# Fitting a two-helix minibinder to a DUF3782 protein

The surface this binder covers is a sheet of mostly hydrophobic side chains, bordered by a helix and by loops, with charged residues around the rim. It belongs to a bacterial DUF3782 domain-containing protein, and the 65-residue minibinder lays two helices across it.

Target sequence: MVRPAAVRLFREQGIDVHEVHRSVEASRDSDDIEIDLLVVNSTDVVAVECKSLLSIDDVNQHLTSLNKLKKMLPTYAEKKVMGAVAAMVIPDHVGRYAYKQGLFVIAQSGDHLLIRNDAKFQPKIW

Starting binder: MTEEERDKKRLEMASSGLKQAEKIYGRKAKTSPNAAHTYRYPRAIIMAVAIYDVEEEERKEKEAQ

In silico complex, binder last:
């Protein structure tokens, strides 16, 4: 769960985010979902998967979660759902795969975060 | 770590990505209505990940002690 102080930081930076939730889990009808971060405003939600080393399997698991997000978390059924992956190490072929699946791709480079998507990127909406 | 120190570290971690997002997406939105819709969230994602990463670093440091 994200504390109010963290939401303050978004406001100070002029970023339209109302809620950030960590480690979101739900179980329903013998199915489950786990999402590392949800980033929420009044119209949209972005589900973020965070790893040290990103693999194809990680991306596929995240895509599965995105496909069932509205069913498993009905609070978000009326919002546009988008996805992102973030990792310290992203092999080039894994990053390209995530890009092609419509995910934002965030890499950690030293002490900084960088966007791997280019200007032509169009995020998928789930 | 104080909340001010966390915020400073979060902003330092995010700063390059926030500048990059503006460079990549900020001007292209003018030439494509779908692109304007598409590009609104990179800054939000960058900041959320920075907040998450600083919290995870602190948690792991406490567990290692």
């Amino acid at each position: 769960m994200v504390r109010p102080a963290a939401v303050r930081l978004f406001r100070e930076q002029g970023i339209d985010v109302h809620e950030v939730h960590r480690s979101v889990e739900a179980s329903r009808d013998s199915d489950d979902i786990e999402i590392d971060l949800l980033v929420v405003n009044s119209t949209d939600v972005v589900a973020v998967e965070c790893k040290s080393l990103l693999s194809i399997d990680d991306v596929n698991q995240h895509l599965t979660s995105l496909n069932k997000l509205k069913k498993m978390l009905p609070t978000y059924a009326e919002k546009k759902v988008m996805g992102a992956v973030a990792a310290m190490v992203i092999p080039d072929h894994v990053g390209r795969y995530a890009y092609k699946q419509g995910l934002f791709v965030i890499a950690q480079s030293g002490d900084h975060l960088l966007i791997r998507n280019d200007a032509k990127f169009q995020p998928k909406i789930w | 770590m104080t909340e001010e120190e966390r915020d400073k570290k979060r902003l330092e971690m995010a700063s390059s990505g926030l500048k990059q997002a503006e460079k990549i997406y900020g001007r292209k939105a003018k030439t494509s209505p779908n692109a304007a819709h598409t590009y609104r969230y990179p800054r939000a994602i960058i900041m959320a990940v920075a907040i998450y990463d600083v919290e995870e670093e602190e948690r792991k440091e406490k567990e290692a002690q």

The structures here are predictions, and every verdict on binding is computed from them rather than measured. Each mutant is made from, and compared with, the working design, meaning the best binder so far. Changes are always to the binder.

## Helix 1 and the target's strands

Following M13L and Q20E, the binder is predicted to bind about as strongly as before. Leucine keeps the backbone hydrogen bond to target L113 and adds contact with target D111 and H112. Glutamate still touches target I115, but loses glutamine's hydrogen bond to that backbone and its contact with target L114. Gains and losses may cancel, and neither change is kept.

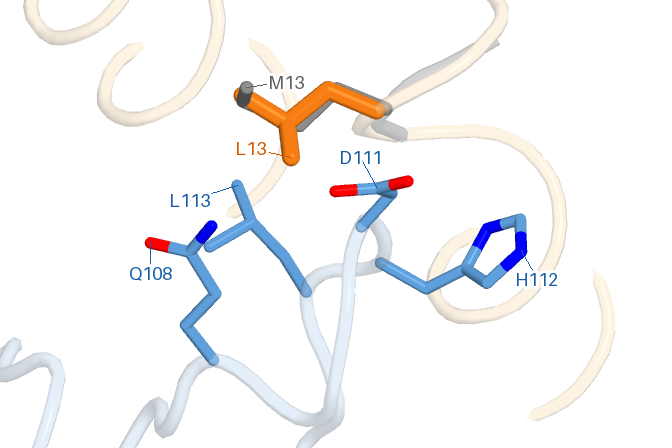
M13L beside target D111, H112 and L113, with the old side chain gray, the new one orange and target residues blue. The close-ups each come from a single predicted structure, whose polar contacts are dashed; the discussion ignores those that don't recur across predictions.

Introducing L18E and K28L leaves predicted affinity essentially unchanged. Both positions are peripheral: residue 18 only grazes target I15 either way, and the new L28 just brushes target A119, where lysine had no steady partner. The working design stays.

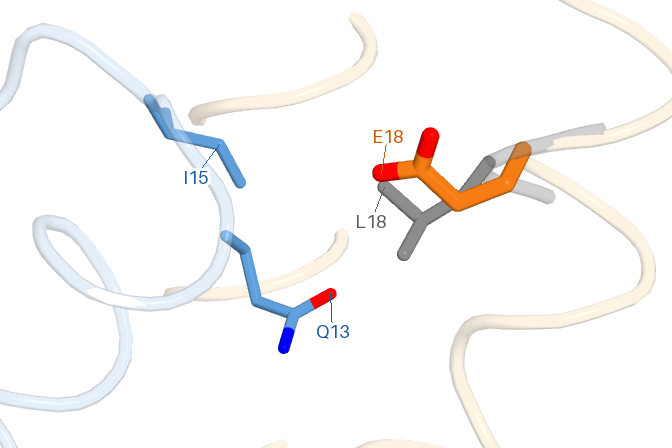
L18E near target Q13 and I15.

In the computed comparison, T38F with V49I, both on helix 2, makes little difference to binding. Phenylalanine turns a glancing touch on target P123 into real packing. Isoleucine keeps target L113 while trading target A86 for V48 and I106, one hydrophobic arrangement for another. The pair is set aside.

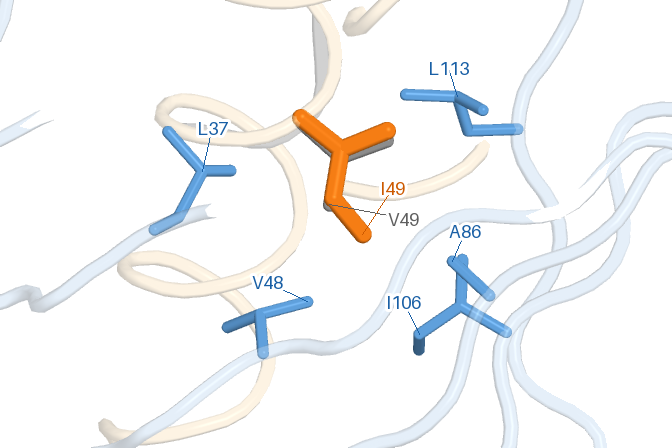
V49I among target V48, A86, I106 and L113.

Following L11I, the binder is expected to hold the target about as well as before. Both isomers rest against L9 and Q13 on the target's helix, which suggests that the branching matters little here. Leucine stays.

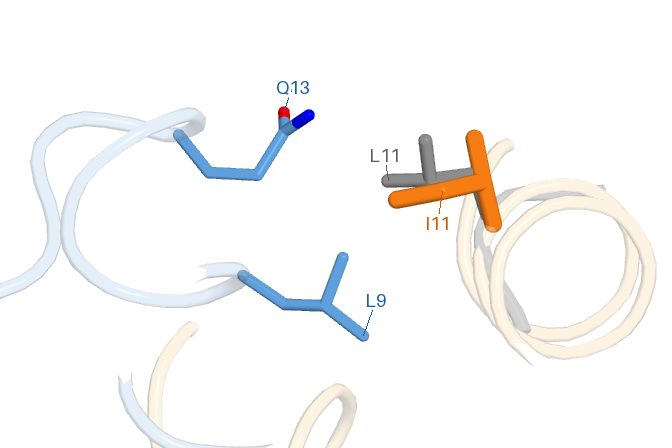
L11I against target L9 and Q13.

## Helix 2 and the hydrophobic face

Introducing K28A and I46L has little effect on modelled affinity. Residue 28 has no lasting target contact in either form, and L46 meets the same target I106, L113 and I115 as isoleucine did. Neither change is carried forward.

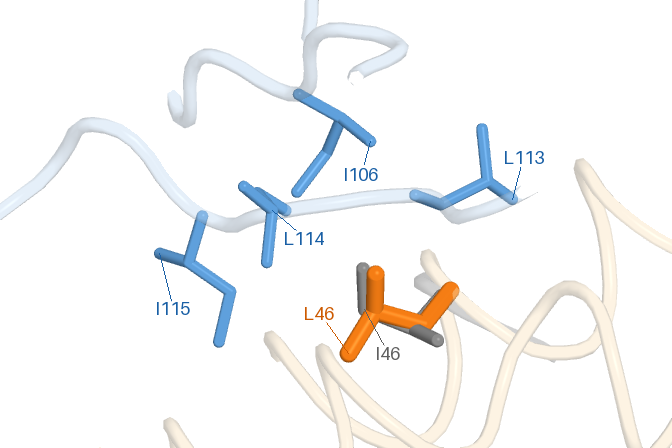
I46L beside target I106, L113 and I115.

Y41L is predicted to strengthen binding greatly. Tyrosine hydrogen-bonds to target N41 and D44 and lies against target D44, V46 and M82. Leucine gives up the hydrogen bonds but keeps those packing partners. A smaller aliphatic side chain may seat better on the sheet, and the hydroxyl's bonds may not have repaid the cost of shedding water. Y41L enters the working design.

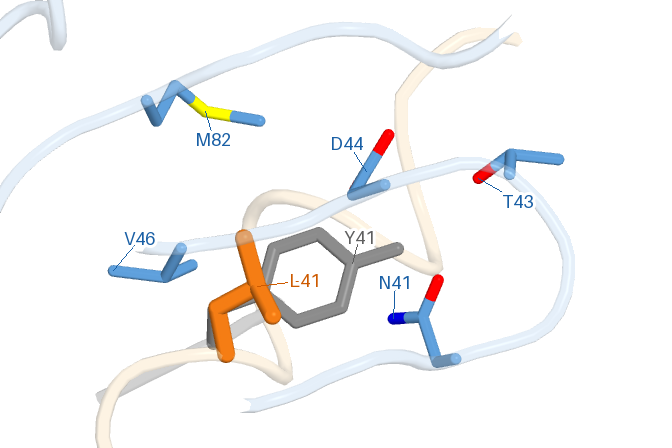
Y41L with target N41, D44, V46 and M82.

Following G17Y and I45P, predicted binding is far weaker. The mutant has no reliable placement on the target, so only the old contacts offer clues. Binder G17 forms a backbone hydrogen bond with target L113, an approach that may leave no room for tyrosine. Binder I45 covers target V46, A84, F104 and I106, and proline could both strip that packing and distort the helix. Either change could be responsible, and both are dropped.

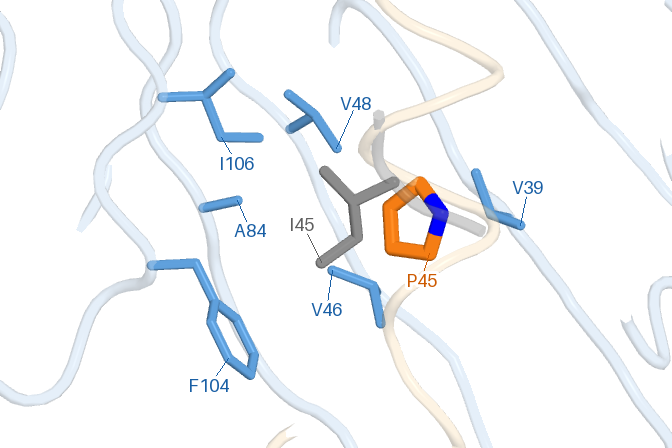
I45P with target V46, A84, F104 and I106.

Introducing R10L and M47Y lowers predicted affinity. Residue 10 still leans on target L9, and tyrosine adds target Q13 to methionine's contacts with target L9, F10 and I15. However, binder L11 and I51 lose target L9, and binder M13 stops packing against target L113. The larger ring may displace its neighbours, though its effect cannot be separated from that of R10L. Neither is kept.

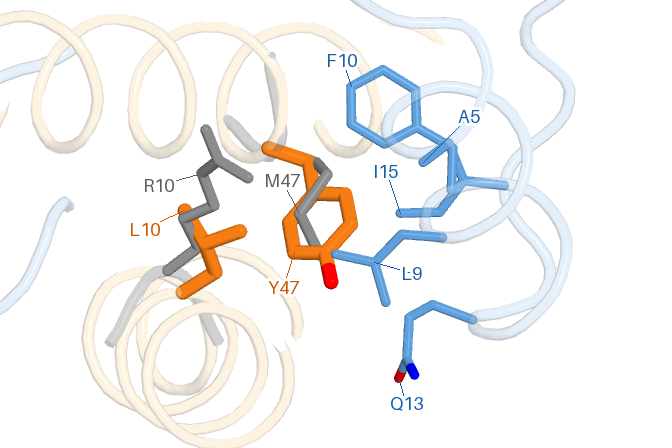
M47Y and R10L near target L9, F10, Q13 and I15.

## Around target F104 and I115

A21F is computed to weaken binding sharply. Alanine only skims target I115, whereas phenylalanine presses against it, and binder R6 and R10 end up near the like-charged target R3. The ring may be too large for this gap and shift helix 1, so alanine stays.

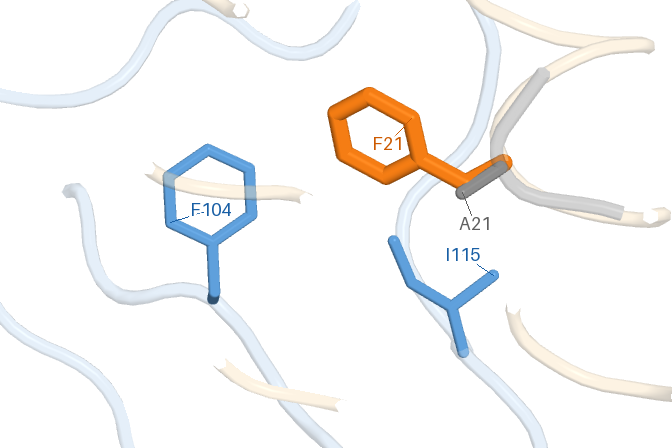
A21F beside target F104 and I115.

Following P42K, the binder is predicted to bind much more weakly. Lysine contacts target F104 and I115 as proline did, while neighbouring binder L41 loses target V46. Burying a long, charged side chain against hydrophobic residues is probably costly, and new hydrogen bonds from binder S16 and Y25 do not rescue the mutant. It is discarded.

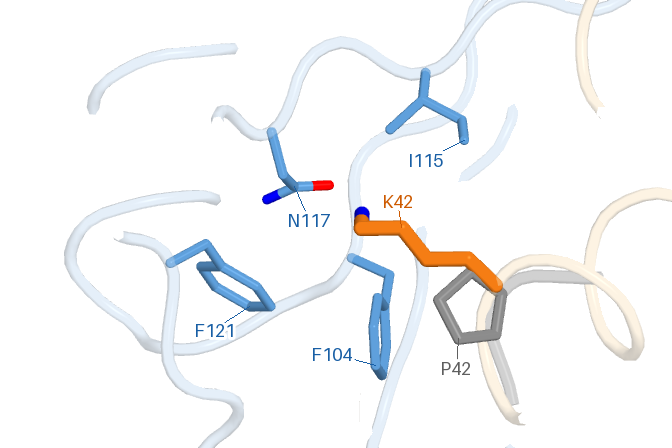
P42K among target F104, I115, N117 and F121.

## The rim of the site

Introducing T38S decreases modelled affinity. In the working design, threonine hydrogen-bonds to target D44 and rests on target M82, while serine sits against target P123 instead. Serine retains a hydroxyl, so the missing methyl group may be what matters, perhaps by supplying nonpolar bulk. Threonine stays.

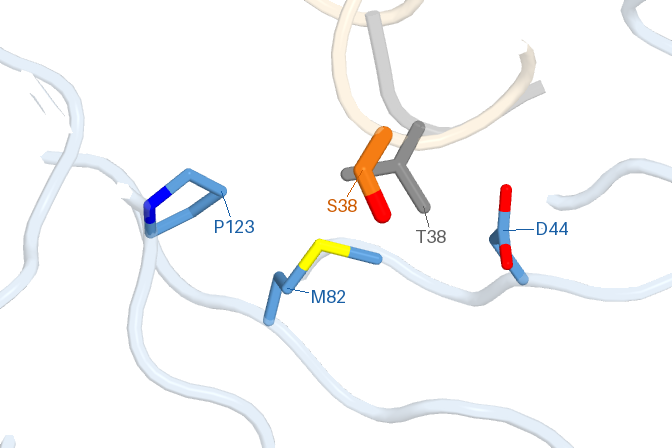
T38S with target D44, M82 and P123.

R43F is predicted to weaken binding. Both side chains touch target I15, but phenylalanine cannot make arginine's hydrogen bond to the backbone of target Q13. A rigid, nonpolar ring may be a poor neighbour for the polar backbone where the target's helix ends. The change is dropped.

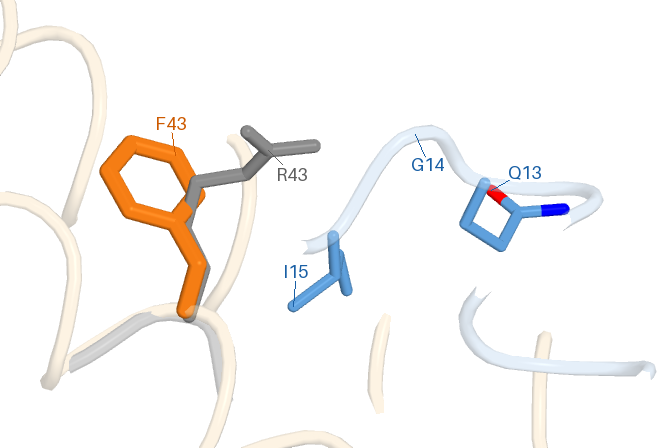
R43F beside target Q13, G14 and I15.

Following I24H, binding is expected to be weaker. Isoleucine nestles against the target loop at D118 and A119, whereas histidine finds no stable contact. That lost packing plausibly outweighs a new hydrogen bond from binder Y25 to the backbone of target N117. Isoleucine remains.

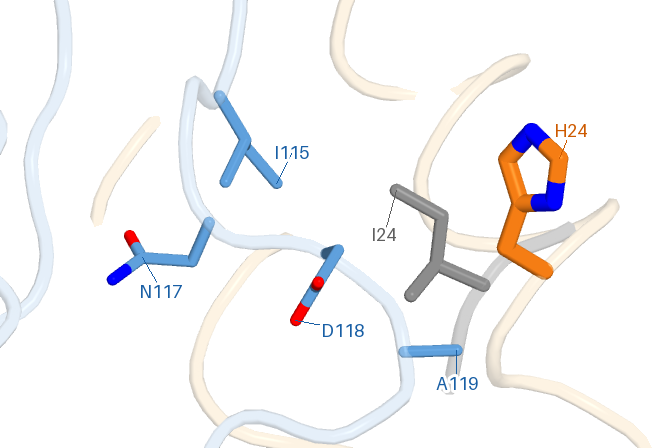
I24H near target N117, D118 and A119.

Introducing D7W reduces predicted affinity. Aspartate forms a salt bridge with target R8 and touches target L9. Tryptophan lies across target A5 and L9 but gives up the charge pair, which seems worth more here than extra hydrophobic surface. The working design keeps aspartate.

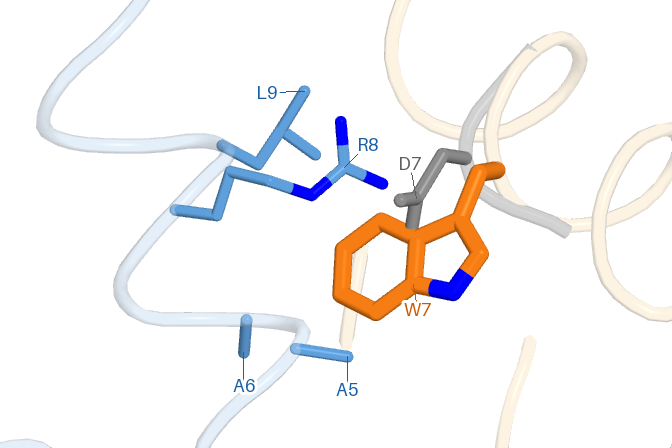
D7W against target A5, R8 and L9.

Together, R10V and S16K are computed to strengthen binding. Their partners stay the same: target L9 for residue 10 and target H112 for residue 16. Elsewhere, binder M47 gains target Q13 and binder I51 loses target L9. These contacts do not readily explain the gain. Removing a positive charge from the vicinity of target R3 might help, but neither change can be credited alone. Both join the working design.

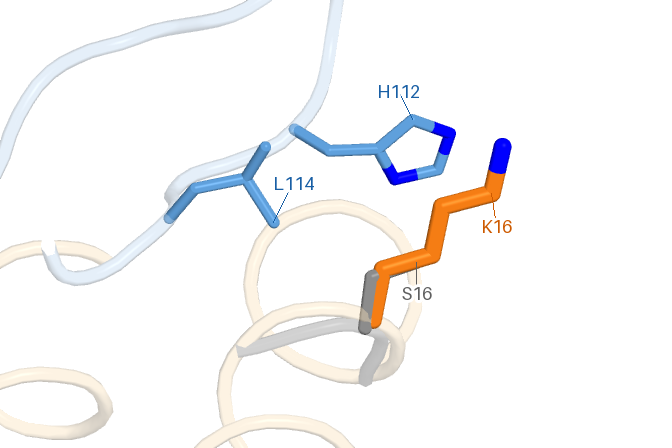
S16K beside target H112 and L114.

Following K16E and R43Q, the binder is predicted to bind about as strongly as before. Residue 16 stays against target H112 despite its reversed charge. Glutamine keeps target I15 but loses the hydrogen bond to target Q13. Unless the changes offset each other, that bond is dispensable, and R43F may have suffered more from its ring than from the missing bond. Neither change is adopted.

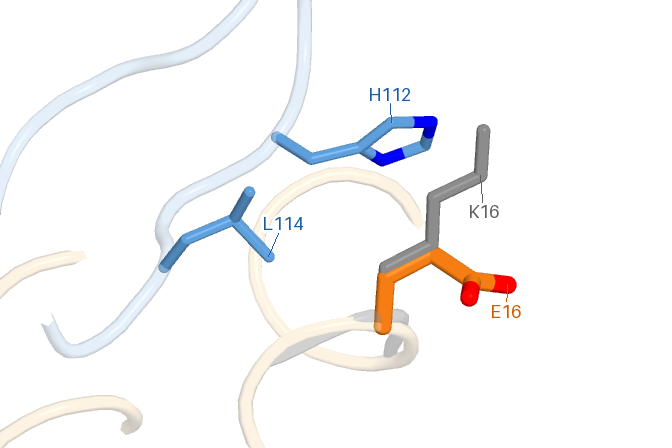
K16E beside target H112 and L114.

## Where helix 2 crosses the sheet

Introducing P42A increases predicted affinity. Alanine only lightly touches target F104 and I115, which proline packed against. Meanwhile, binder M13 gains target D111 and H112 and binder I24 gains target I115, although some contacts disappear, including that of binder L41 with target V46. Alanine favors a regular helix and may let the binder settle more comfortably. Taken with P42K, this suggests a place for a small, uncharged residue. The change is kept.

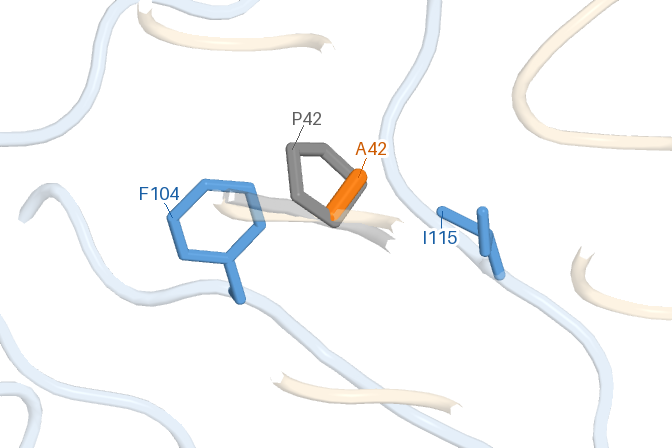
P42A beside target F104 and I115.

## The whole interface

The best design overall carries R10V, S16K, Y41L and P42A. It is predicted to bind far better than the start, and its interface is modelled with confidence.

Final binder: MTEEERDKKVLEMASKGLKQAEKIYGRKAKTSPNAAHTYRLARAIIMAVAIYDVEEEERKEKEAQ

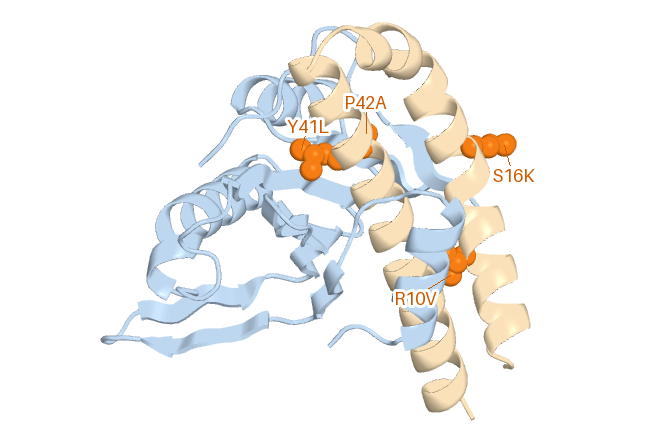
The final complex, with the target pale blue, the binder pale orange and side chains that differ from the start as orange spheres.

The predictions favor a compact, aliphatic face on helix 2. Binder L41, I45, I46 and V49 cover the target's sheet, with a small alanine at 42, while M47 and I51 meet the target's helix. On helix 1, binder M13 and G17 make backbone hydrogen bonds to target L113, alanine is preferred to phenylalanine at 21, and isoleucine to histidine at 24.

At the rim, the favored design sets binder D7 against target R8 and binder E55 and E56 against target R22, though the glutamates were never varied. It keeps threonine at 38 and a flexible polar side chain at 43, and pairs V10 with K16. Conservative hydrophobic swaps at 11, 46 and 49 appear tolerated. The predictions argue against aromatic rings at 7, 21, 41 and 43, lysine at 42, and the combinations of G17Y with I45P and R10L with M47Y.